The target is a peptidase inhibitor family I36 protein from Streptosporangiales, possibly just one domain of it. The site is made mostly of loops, which offer exposed hydrophobic side chains and backbone groups available for hydrogen bonding.

The target's sequence is: MSIKARTRFAIVAAAVGIAATTLAGSTAAQAKQATQATQAGGTYLGCPYGAVCIYTDTTFSHRTQTFWSYGPHNLVNQFGRRPVVNNQYGGATATLCYGYNGVNCDPGWTLPPVEGTACIACYSLPDLTPFNSIVLNRP

The starting design, an 89-residue minibinder, is: MTRKELIEATEKVVKEKGDELKELLRELRKNENLLEEVKEAFKEIFKKAAGVELDEVIIALMPEEAVRIIVIEKNGINVGFSIPYSEIQ

All structures and effects here come from a structure prediction model, not from measurement, and real binding may differ.

At the start, the binder's third strand pairs with the target's backbone at Ala121 and Tyr123, while its first helix rests on target Trp109, Ile120 and Ala121. Each round makes substitutions in the best design so far, called the incumbent, and is judged against it.

Q: What happens with Ile7Ala, Glu37Arg and Glu65Lys together? Binder Ile7, in the first helix, rests on target Ala121. Glu37, in the second helix, and Glu65, in a loop, have no lasting contact with the target.

A: The predicted effect is negative, and the starting design stays. The model cannot place the variant with confidence. Trimming Ile7 may cost hydrophobic contact, but either charge reversal could also be responsible.

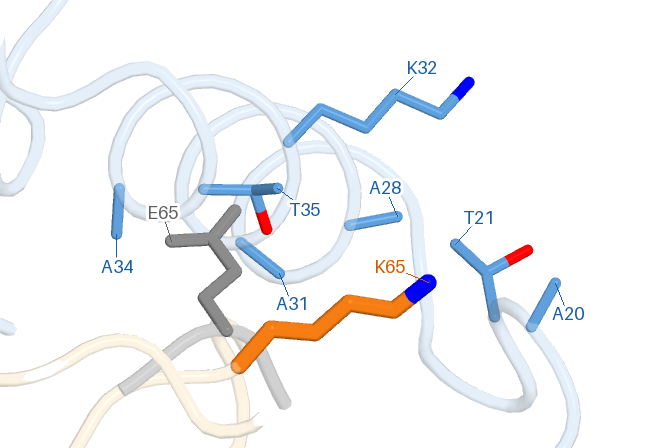
Glu65Lys is overlaid on the earlier pose near target Ala31, Lys32 and Ala34, with the old side chain gray, the new one orange and the target blue. In every panel, a dashed line is a polar contact in that particular model; some don't hold up in repeat predictions, and the text doesn't count them.

Q: What does Glu37Arg do alone, at that second-helix position away from the interface?

A: The prediction is essentially unchanged, so the incumbent stays. The pose shifts, but arginine finds no steady partner either. This suggests that the previous round's trouble involved Ile7Ala or Glu65Lys.

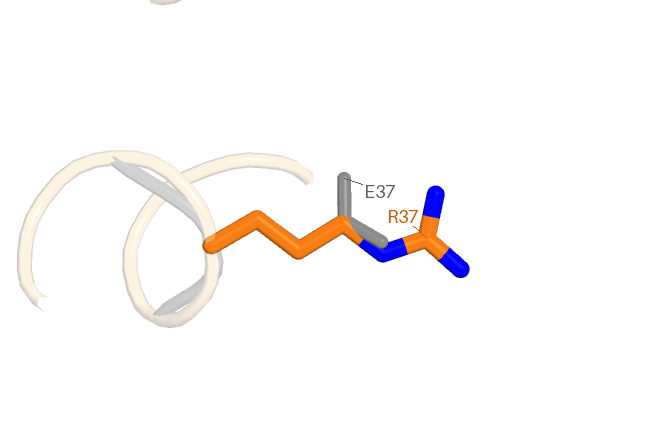
Glu37Arg is shown, with no target residue near enough to draw.

Q: How does Glu65Phe fare, replacing the loop glutamate that has no regular target partner?

A: Here the predicted effect is negative, with no reliable pose, and the substitution is dropped. The contacts don't explain why, though both variants lacking Glu65 have now lost ground.

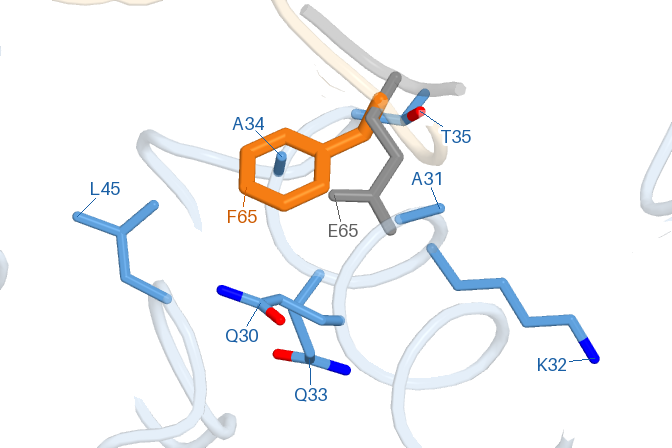
Glu65Phe is overlaid on the earlier pose near target Lys32, Gln33 and Leu45.

Q: What about Val14Ile, Glu27Asp and Ile69Val? In the binder's first helix, Val14 grazes target Ile120 and Glu27 has no steady contact. Ile69, in the second strand, makes a backbone hydrogen bond to target Tyr123.

A: The trio has a negative predicted effect and is discarded. Each change adds or removes just one carbon, yet the model no longer settles on a binding position. No single substitution can be blamed.

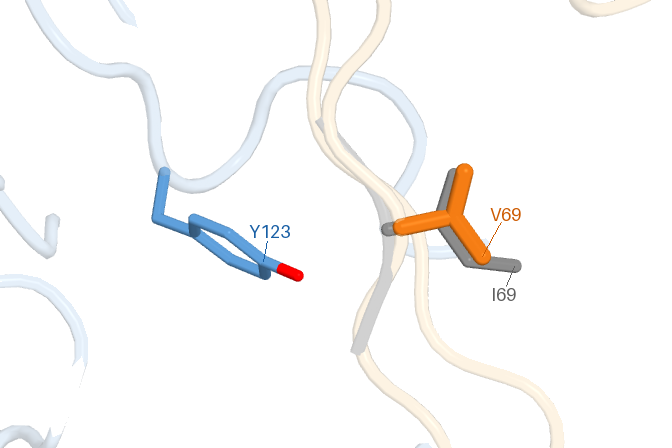
Ile69Val is overlaid on the earlier pose beside target Tyr123.

Q: What follows from Arg68Ala? This second-strand arginine lies against target Leu45, Phe60 and Tyr123.

A: The predicted effect is strongly positive, and this variant becomes the incumbent. Ala68 has no steady contact of its own, but the binder repositions. Its Ile69 now packs against target Leu45 and Tyr123, and its Glu65 reaches Leu45. In exchange, Ile69 loses its backbone bond to Tyr123, and binder Ile70 no longer rests on that ring.

A long, charged side chain was probably a poor match for this hydrophobic patch, and removing it seems to let isoleucine move in.

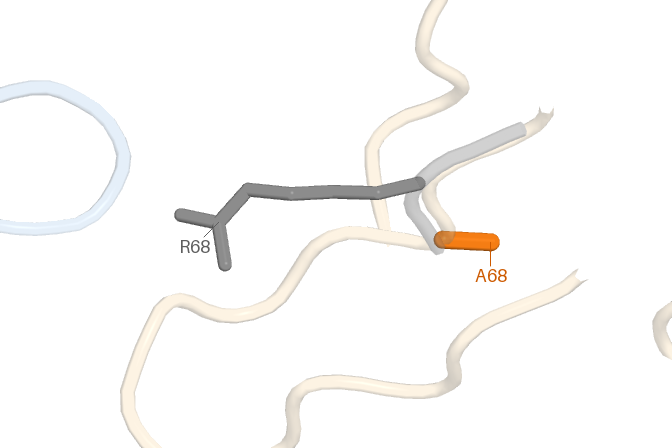
Arg68Ala appears in close-up, with no target residue within drawing range.

Q: How do Arg3Lys, Glu23Trp and Asn78Phe work out? In the first helix, binder Arg3 lies on target Trp109 and hydrogen-bonds to Ser124 and the Thr110 backbone, while Glu23 brushes target Val12. Binder Asn78, in the third strand, rests on target Leu125 and bonds to its backbone and to Ser124.

A: A strongly negative effect is predicted, with no trustworthy pose, so the incumbent holds. Lysine lacks arginine's flat, branched hydrogen-bonding tip, and phenylalanine cannot replace the bonds of asparagine's amide. Either loss could matter, as could the bulky tryptophan.

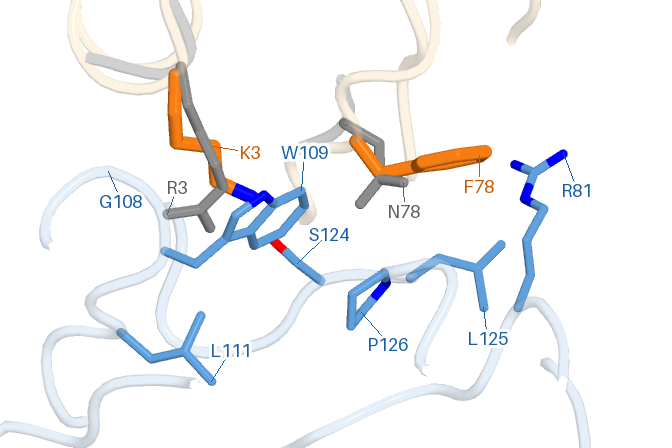
Arg3Lys and Asn78Phe are overlaid on the earlier pose near target Trp109, Ser124 and Leu125.

Q: What comes of Val67Leu, where the second-strand valine only skims target Leu45?

A: Its predicted effect is negative, and the valine stays. The pose moves and leucine packs against target Tyr44 and Leu45. That looks like a sensible hydrophobic pairing, so the new contacts don't account for the result.

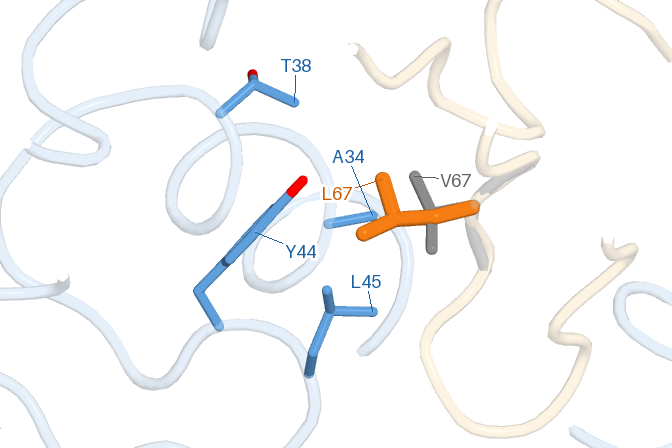
Val67Leu is shown with target Ala34, Thr38, Tyr44 and Leu45.

Q: What is the effect of Ser86Asp, at a binder loop position with no lasting target contact?

A: The model predicts a negative effect, leaving the incumbent in place. Aspartate also stays off the target, although the pose shifts and binder Val71 gains contact with target Tyr123. Nothing in these contacts points to a cause.

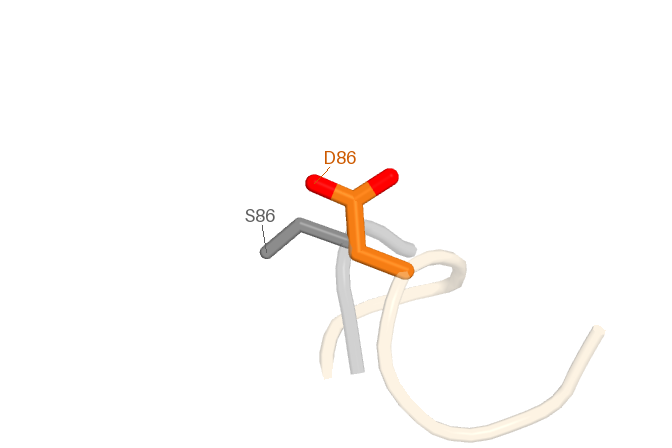
Ser86Asp is pictured without target residues, as none is close enough.

Q: What do Glu16His, Leu24Asn and Val79Ala do together? Binder Glu16 and Leu24, in the first helix, have no steady contacts, while third-strand Val79 sits against target Ala121.

A: Their combined predicted effect is negative, and none is kept. His16 and Asn24 remain off the interface. In the shifted pose, Ala79 only brushes target Ser124, and binder Met62 meets target Thr59. Lost packing on Ala121 is a plausible cause, but the polar Asn24 might also unsettle the binder's fold.

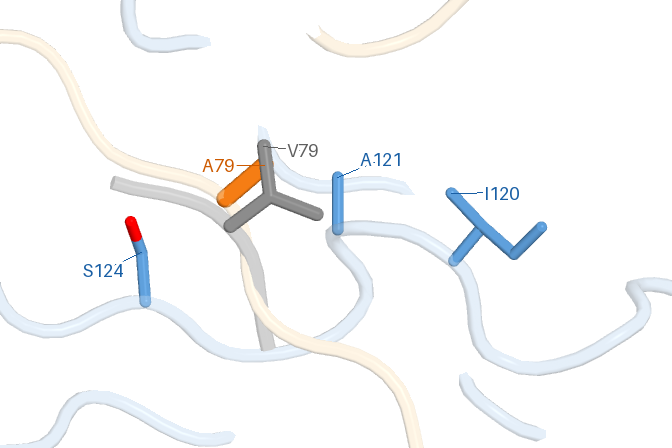
Val79Ala is shown near target Ile120, Ala121 and Ser124.

Q: How does Ser82Phe turn out, given that this third-strand serine hydrogen-bonds to target Tyr44?

A: The predicted effect is negative by a wide margin, and serine is retained. No dependable pose emerges. Phenylalanine removes the hydroxyl and adds a large ring, so it probably both breaks the bond and crowds the paired backbones.

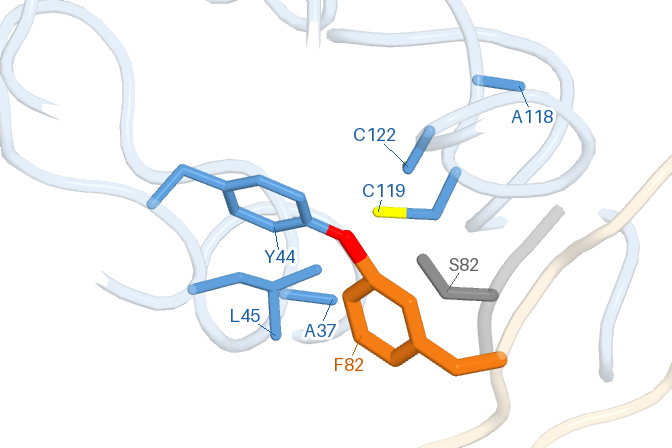
Ser82Phe is shown among target Tyr44, Leu45, Cys119 and Cys122.

Q: What happens when Ala60Ile, Met62Lys and Val67Leu are combined? In the binder's first strand, Ala60 has no steady contact and Met62 lies on target Phe60. Val67, in the second strand, lightly touches target Leu45.

A: A large positive effect is predicted, and all three pass into the new incumbent. Binder Ile60 packs against target Thr59. Lys62 keeps the contact with Phe60 and adds hydrogen bonds to Ser61 and the backbone of Thr59 and Phe60. Leu67 again meets Tyr44 and Leu45. As the pose adjusts, binder Arg3 reaches target Gly108, and Glu65 bonds to the backbone of target Leu45 and Gly46.

Lysine seems well suited here, with a carbon chain to lie on the ring and an amine to bond with the loop. Since Val67Leu alone was unfavorable, the gain probably depends on one or both first-strand substitutions, though their shares can't be separated.

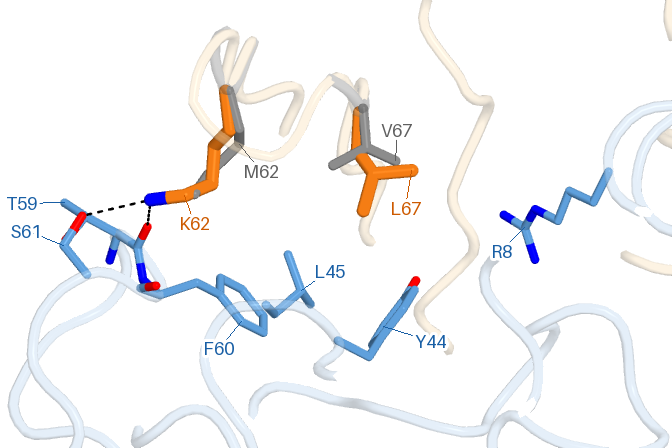
Met62Lys and Val67Leu are shown with target Tyr44, Leu45, Thr59, Phe60 and Ser61.

Q: What does Val71Ile do, where the binder's second strand rests on target Leu125?

A: The predicted effect is neutral, and the incumbent stays. Isoleucine touches target Phe60 and Tyr123 as well as Leu125, but the pose shifts and binder Glu65 loses its bond to the target's Gly46 backbone. Gain and loss may cancel.

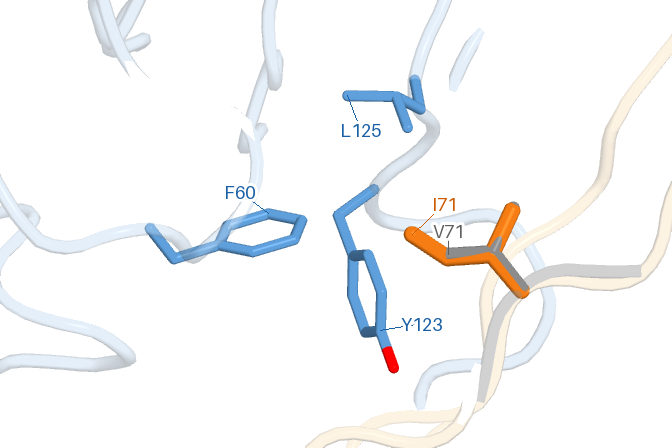
Val71Ile is shown beside target Phe60, Tyr123 and Leu125.

Q: What about Glu56Asp, which shortens a first-strand side chain that forms a salt bridge with target Arg81?

A: Little changes in the prediction, so glutamate remains. The shorter aspartate no longer holds the salt bridge, which suggests that this pairing contributes little.

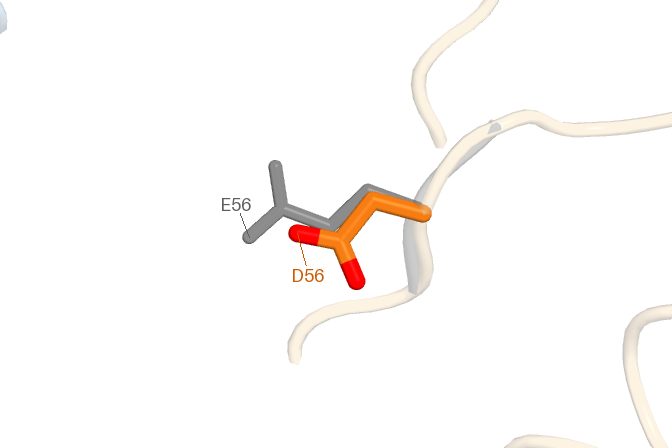
Glu56Asp is displayed with no target residue close enough to include.

Q: How does Ile69Val fare on its own? This second-strand isoleucine now packs against target Leu45, Phe60 and Tyr123.

A: The predicted effect is positive, making this the incumbent. Valine keeps the same partners, while the pose shifts and binder Lys62 gains contact with target Leu45. The smaller side chain may let the surfaces nest more closely. Its earlier appearance came with other substitutions and before position 69 packed on this patch, so the two results need not conflict.

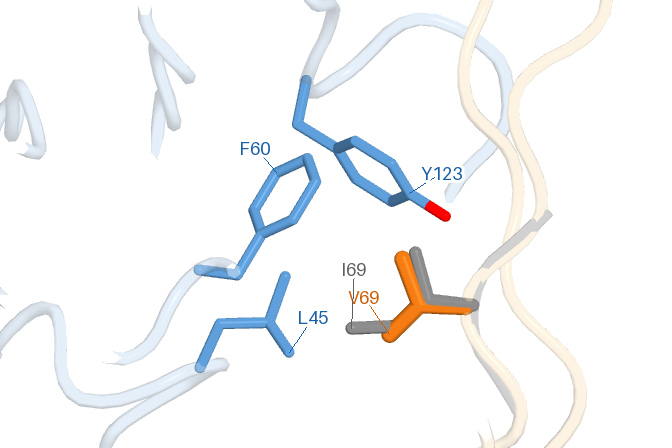
Ile69Val is shown against target Leu45, Phe60 and Tyr123.

Q: What happens with Glu56Gln, which takes the charge off the binder's salt-bridge partner for target Arg81?

A: Neither a positive nor a negative effect stands out in the prediction, and the incumbent is kept. The pose moves, and glutamine has no steady contact. As with aspartate, the bridge looks dispensable, perhaps because water competes for such charged groups.

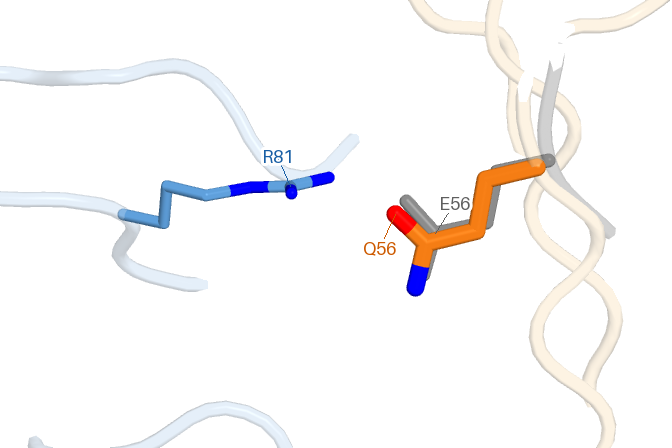
Glu56Gln is shown near target Arg81.

Q: What is the result of Glu23Asn, at a first-helix position that currently has no lasting target contact?

A: The predicted effect is negligible, so glutamate stays. Asparagine makes no steady contact either, as expected for a polar swap outside the interface.

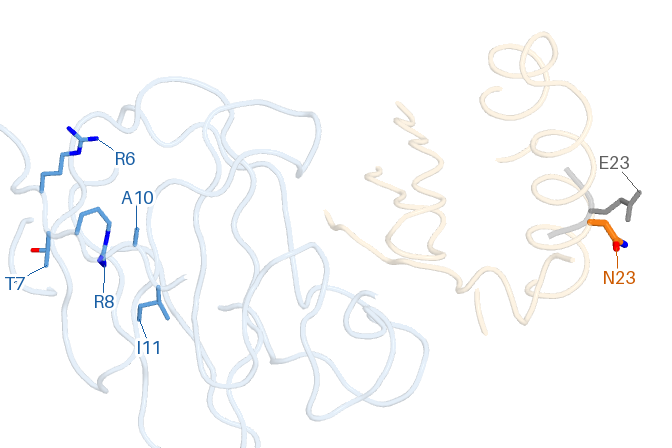
Glu23Asn is shown near target Arg6, Thr7, Arg8 and Ile11.

The best design overall carries Ala60Ile, Met62Lys, Val67Leu, Arg68Ala and Ile69Val. It is predicted to be far better than the start, and its interface is modelled with confidence.

Its sequence is: MTRKELIEATEKVVKEKGDELKELLRELRKNENLLEEVKEAFKEIFKKAAGVELDEVIIILKPEEALAVIVIEKNGINVGFSIPYSEIQ

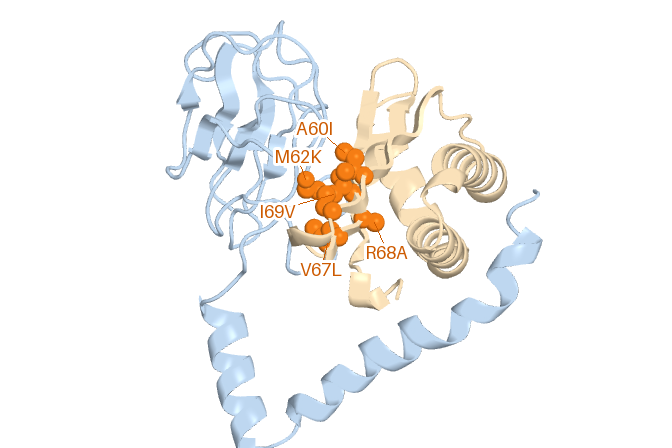
The final complex has the target in pale blue, the binder in pale orange and the side chains that differ from the start as orange spheres.

So what does this target want? The predictions favor a binder strand, positions 78 to 82, running along the target's backbone from Cys119 to Leu125. Binder Asn78 bonds to the Leu125 backbone, Val79 covers Ala121, and a small, polar Ser82 bonds to Tyr44. From the helix, Arg3 combines packing on target Trp109 with nearby hydrogen bonds, while Ile7, Thr10, Glu11 and Val14 cover Ile120 and Ala121. Of these positions, only 82 was tested alone.

At the hydrophobic patch of target Leu45, Phe60 and Tyr123, the predictions favor a compact valine at binder position 69 beside a small alanine at 68. Around it, they favor Ile60, Lys62 and Leu67 as a set, with Glu65 bonding to the target's backbone. The salt bridge from position 56 appears optional.

The modelled results argue against arginine at 68, an aromatic ring at 65 or 82, aspartate at 86, and leucine at 67 without its first-strand companions.